# Side-chain changes in a nanobody against a DUF2283 domain-containing protein

The target was a DUF2283 domain-containing protein.

Target sequence: MIKYWKDVDILDIKLKEGKYEYSEEIAEGVILDVDERGEIISIEILDISKRLDDFVVEMITRQYLIEGGKEKAGVQI

Starting nanobody, numbered sequentially like the target: QVQLQESGGGLEQAGDSLRLSCAASGLTDDTYGDGWFRQAPGKEREFVAYIIWYTGTTYYTNSVKGRFTISRDNAKNTVYLQMNSLKPEDTAVYYCARSNGSLSSFISGDGDYWGQGTQVTVSS

A model of the two together, with the target as the first chain:
């Protein structure tokens, strides 16, 4: 499941369900969320609009936008 | 038990600055980060800023970037929100919160501990 938090410019990629335990920044602005079993459950990418081509950002915005705390559309890739 | 107490709210004019403080009491060794939300009358509570304890990394909602700065004093167990260039639309009750959850969990409002809130009013 992919969500884009427009108000903070964060892309959240949920890989699987799990009980969150900690986060690890593996590169500048790339965060892995890890569960209590040591499995990666999500990836959070900061400043996504500064990392991707404008066309890609527009596509992500149209499909995964979370604006003002409300999900606009939920489409898994 | 963790208790959070906000302070520093008040009435300001547009263009002024204000610093909010959030003092914590109790054991907090298992907390991942601290942050701020705000809620204007008749609106949903919204994310403002977040700071990760270990790395010092900060995150902001777009409407406050460049104007607000979150910081933390580890020795005082206190987090601050420096609010510069205030606008009438910044008028809200500001809540501090602590989280053991992910960044996305915090942004969605799933903080583990919350303060009672402090009123910030900005007149034009």

All structures were computed rather than measured, and every statement about binding is a prediction drawn from the score of a modeled interface.

## Step 1: N100K

N100K, in the binder's CDR3, was predicted to be neutral. Asparagine and lysine both only grazed target Y20. Elsewhere, binder Y59 gained packing against target I31 and binder K65 formed a salt bridge with target D47, without net benefit. The starting design remained the template.

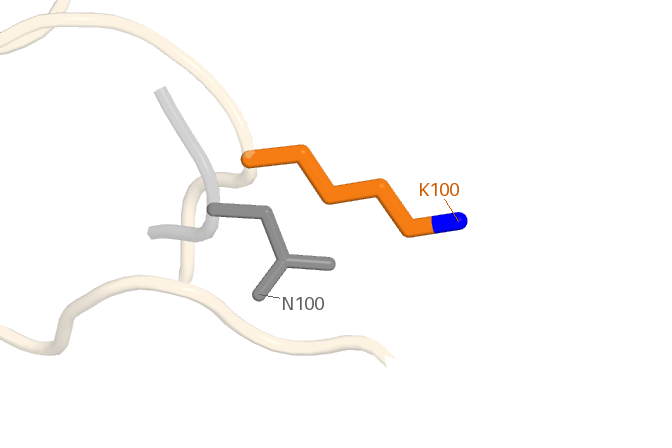
Binder change N100K, with no target residue near enough to draw; close-ups show old side chains in gray, new ones in orange and target residues in blue. These views use one predicted model apiece and draw its polar contacts as dashes; the text follows the consensus of the predictions, so the two can differ.

## Step 2: S102T

The CDR3 change S102T was superior by the score and entered the template. Serine had rested against target Y20, whereas threonine contacted both Y20 and D33. Its extra methyl group probably filled this space better, outweighing the loss of a hydrogen bond between binder S104 and target D12.

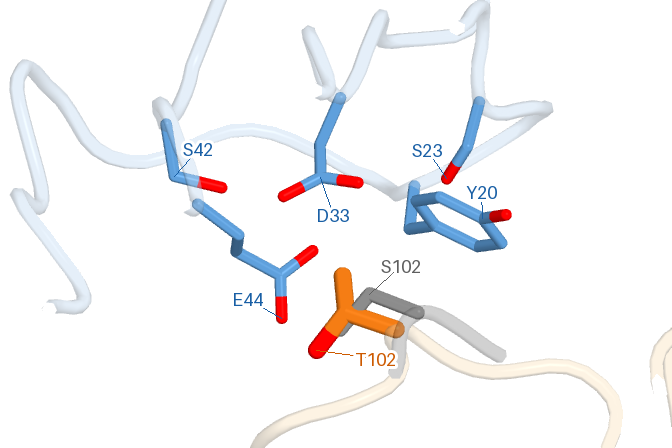
S102T with target Y20, S23, D33, S42 and E44.

## Step 3: Y54R, N100K and S104T

Together, Y54R in CDR2 and N100K and S104T in CDR3 were predicted to be beneficial, and all three were carried forward. R54 packed against target Y22, which tyrosine had only brushed. K100 now lay against target Y20 and E21, forming a salt bridge with the latter.

T104 kept serine's contact with target D12 and its hydrogen bonds to target E44, while adding a hydrogen bond to D12 and packing against W5 and E44. Threonine offers a hydroxyl for acidic partners and a methyl for an aromatic ring, but the gain could not be assigned to one change.

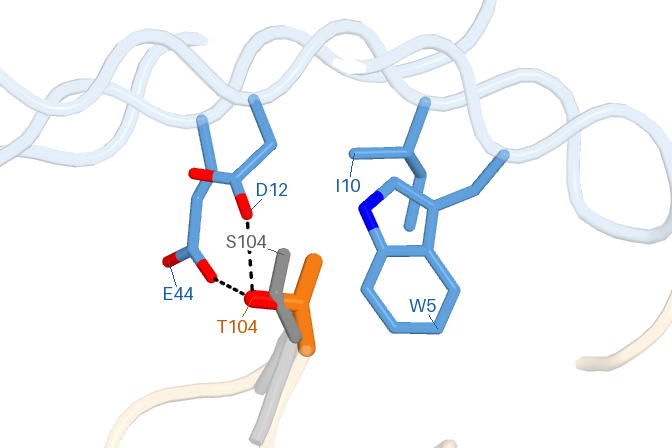
S104T with target W5, I10, D12 and E44.

## Step 4: T31R and T57K

The score was essentially unchanged by T31R in CDR1 combined with T57K in CDR2, so neither was kept. K57 replaced threonine's hydrogen bond and packing at target E25 with a salt bridge. R31 gave up threonine's packing against target Y22, and binder Y59 lost contact with target I31. These losses may have offset the new charge pair.

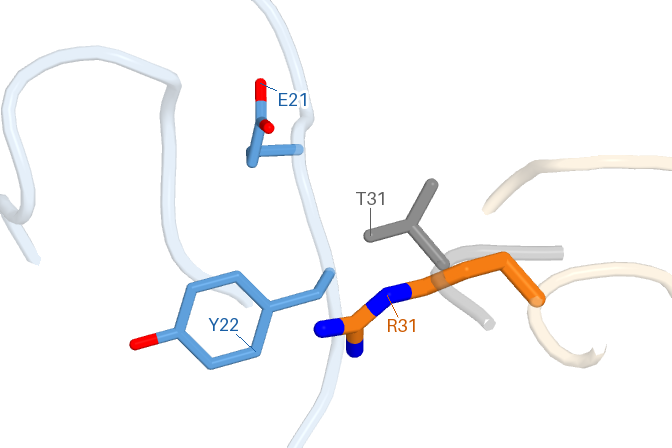
T31R with target E21 and Y22.

## Step 5: S108M

S108M, in CDR3, was predicted to be deleterious and was discarded. Serine had packed against target W5, but methionine made only marginal contact. Although methionine often pairs well with aromatic rings, its longer side chain apparently found no useful fit here.

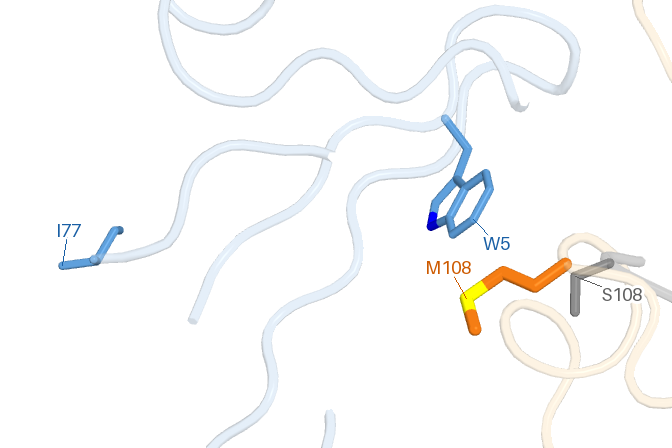
S108M with target W5 and I77.

## Step 6: K100Y

A neutral result was predicted for K100Y, and the template kept its lysine. Tyrosine lost the salt bridge to target E21 and scarcely reached target Y20, while the binder's framework E44 gained a salt bridge with target K70. Either that compensated, or the lysine's contacts had contributed little.

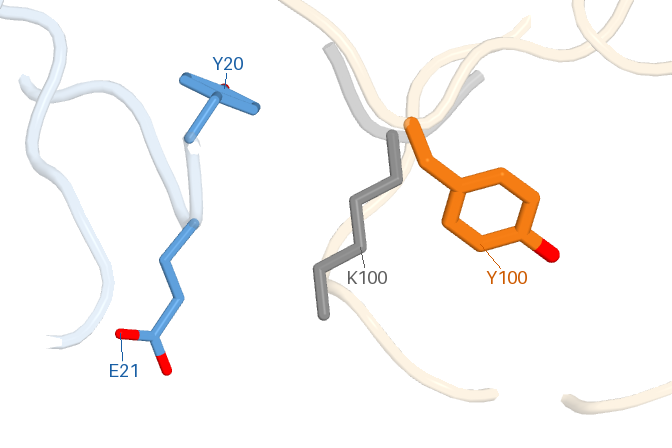
K100Y with target Y20 and E21.

## Step 7: S108G

S108G produced a design superior by the score, which became the template. Removing the side chain left only faint contact with target W5, so the contacts did not explain the gain. Glycine may have relieved crowding or allowed a more favorable loop backbone.

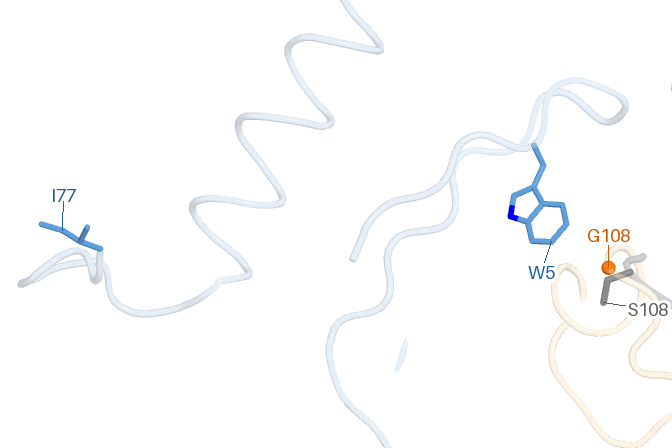
S108G with target W5 and I77.

## Step 8: G108N

G108N was inferior by the score and was not retained. Asparagine restored the packing against target W5 that glycine lacked. Together with the serine and methionine results, this suggested that small size or backbone freedom mattered more at binder position 108 than touching the tryptophan.

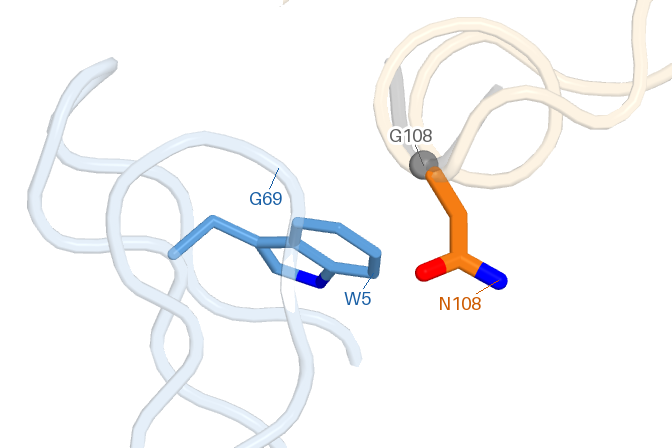
G108N with target W5 and G69.

## Step 9: K100L

The prediction for K100L was deleterious, and lysine stayed. In the current template K100 only skimmed target Y20, as did leucine. The losses lay elsewhere: binder Y59 no longer packed against target I31, and binder T61 lost its hydrogen bond to the target D7 backbone. The effect may therefore have been indirect.

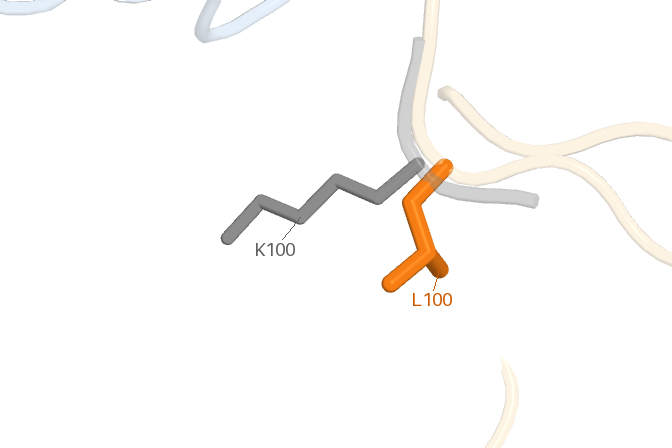
K100L, with no target residue near enough to draw.

## Step 10: T57V, G101P and L103V

The combination of T57V in CDR2 with G101P and L103V in CDR3 was predicted to be strongly deleterious and was rejected. V57 gained packing against target E25 and I31, and P101, like glycine, hardly touched target Y20. The shorter V103 lost leucine's packing against target I10, and neighboring binder T104 lost both hydrogen bonds to target E44.

Binder Y59 shifted from target I31 to I10, and binder K65 gained a hydrogen bond to the target V8 backbone. A shorter hydrophobic side chain or a proline-stiffened loop could have unseated CDR3, but the changes were not tested separately.

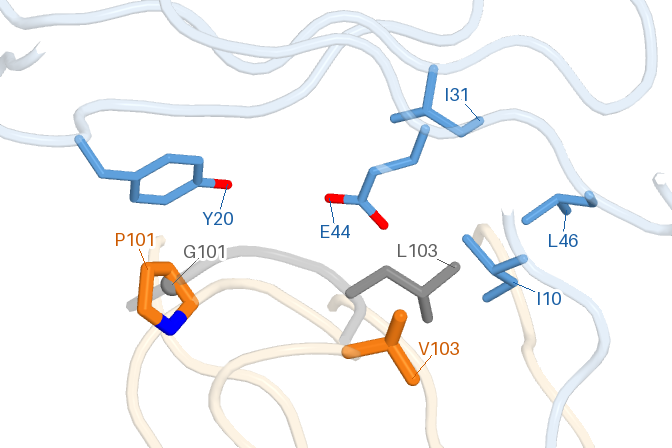
L103V and G101P with target I10, Y20, I31, E44 and L46.

## Step 11: T104R

By the score, T104R was far inferior to the template, which stood. Arginine formed a salt bridge with target D12 and still packed against W5, but it lost threonine's hydrogen bonds to target E44 and brought positive charge close to target K3 and K14. Repulsion and bulk probably both contributed. New CDR2 contacts with target E24 and E25 did not compensate.

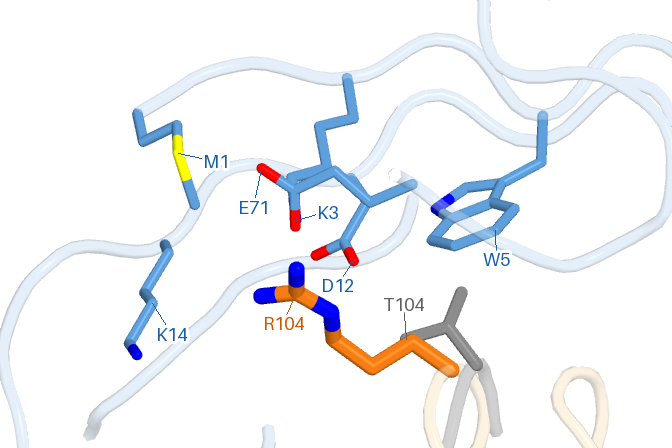
T104R, with the old binder laid onto the new pose, and target M1, K3, W5, D12, K14 and E71.

## Step 12: G101D and T104L

Pairing G101D with T104L was predicted to be deleterious, and both were dropped. D101, like glycine, lay at the fringe of target Y20. L104 packed against target W5, I10, D12 and E44 but made none of threonine's hydrogen bonds. A nonpolar side chain against two carboxylates was a plausible cause, although the aspartate could also have contributed. Contacts gained by binder T31, T57 and K100 were not enough.

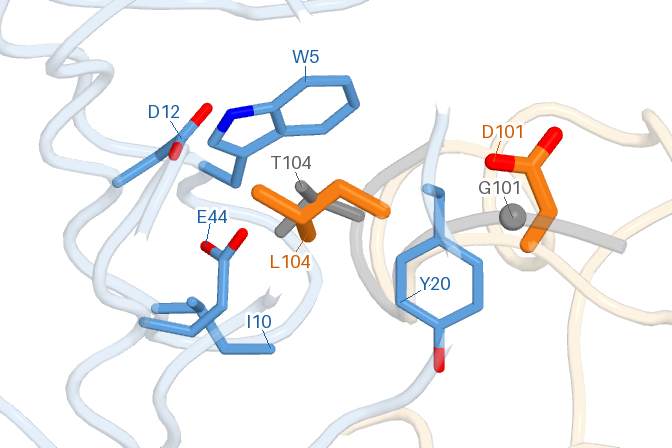
T104L and G101D with target W5, I10, D12, Y20 and E44.

## Step 13: K100R

K100R was predicted to be neutral, leaving the template as it was. Arginine preserved the positive charge and, like lysine, made only glancing contact with target Y20, consistent with a peripheral position.

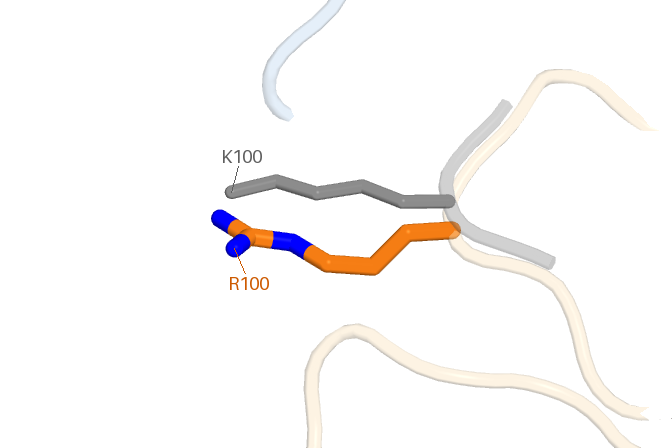
K100R, with no target residue near enough to draw.

## Step 14: I107V

Shortening a CDR3 side chain with I107V gave a design inferior by the score, and isoleucine was retained. Both residues packed against target W5 and V8, and binder R54 even gained a salt bridge with target E24. The contacts thus offered no clear explanation, though valine, one carbon smaller, may have covered this hydrophobic patch less fully.

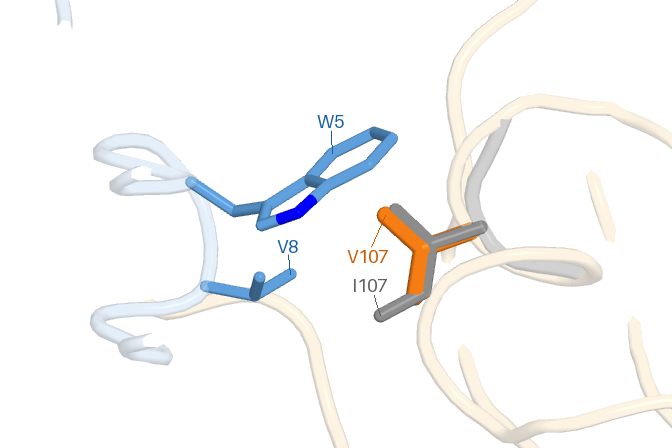
I107V, with the old binder laid onto the new pose, and target W5 and V8.

## Step 15: T104A

T104A was predicted to be deleterious and was not adopted. Alanine kept contact with target D12 and the hydrogen bond from its own backbone to target E44. It lost both side-chain hydrogen bonds and the packing against W5 and E44. Since alanine added neither bulk nor charge, threonine's side chain itself appeared to be valuable.

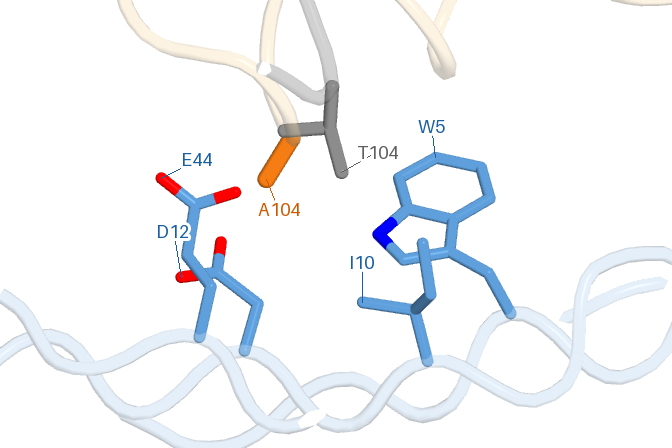
T104A with target W5, I10, D12 and E44.

## Step 16: T57S and G101T

T57S and G101T were jointly predicted to be beneficial, and both were kept. S57, like threonine in the template, had little contact with target E25. T101 made a hydrogen bond through its backbone to target Y20, which glycine had only approached. Binder K100 also regained its packing against target Y20 and E21 and its salt bridge with E21. Better seating of this CDR3 segment was a possible cause, but neither change was isolated.

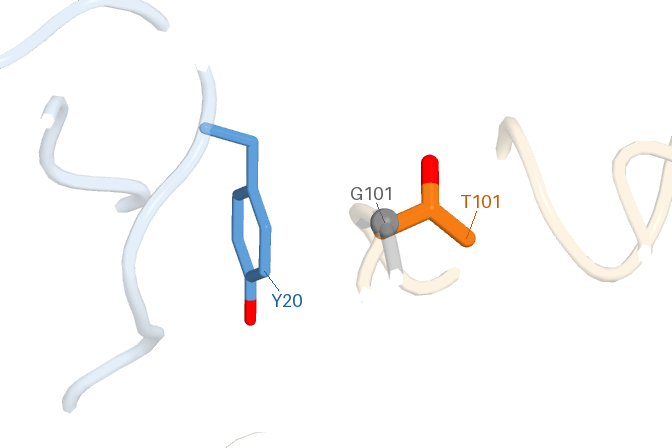
G101T with target Y20.

## Final design

The best design came from step 16 and carried Y54R, T57S, N100K, G101T, S102T, S104T and S108G. It was far superior to the starting nanobody by the score, and its predicted interface was of moderate confidence.

Final sequence: QVQLQESGGGLEQAGDSLRLSCAASGLTDDTYGDGWFRQAPGKEREFVAYIIWRTGSTYYTNSVKGRFTISRDNAKNTVYLQMNSLKPEDTAVYYCARSKTTLTSFIGGDGDYWGQGTQVTVSS

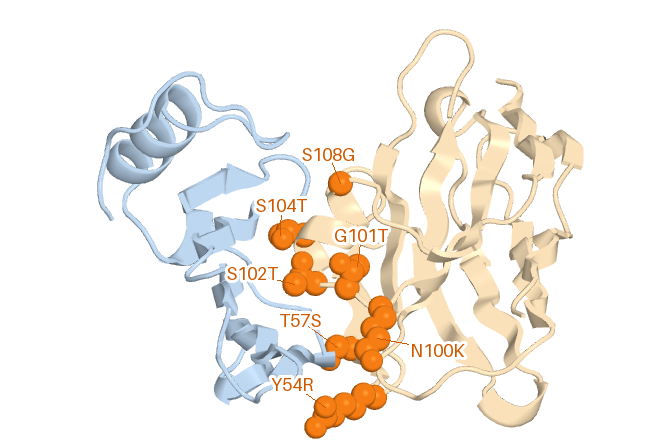
The final complex, with the target in pale blue, the binder in pale orange and side chains that differ from the start as orange spheres.

## What the predictions favored

The predictions favored a CDR3 fitted closely to the target's strands. Binder position 104 was best served by threonine, which hydrogen-bonded to target D12 and E44 while packing against W5 and I10. Around it, the preferred residues were threonine at 102 against target Y20 and D33, isoleucine at 107 over target W5 and V8, and glycine at 108. Leucine at 103 covered target I10, although its replacement was tested only in combination.

At the edge, binder R54 and T31 packed against target Y22, and T101 bonded to Y20, with their individual contributions unresolved. Position 100 accepted lysine, arginine or tyrosine about equally. Binder F47, Y59, T61, N62 and K65 were never varied, but contacted the target's K6–V8 loop, I31, L46 and D47.

The predictions argued against a long cationic side chain at 104, near target K3 and K14, and against losing the hydroxyl there. They also disfavored larger residues at 108, valine at 107 and leucine at 100. An added salt bridge or packing contact was not in itself a reliable sign of better predicted binding.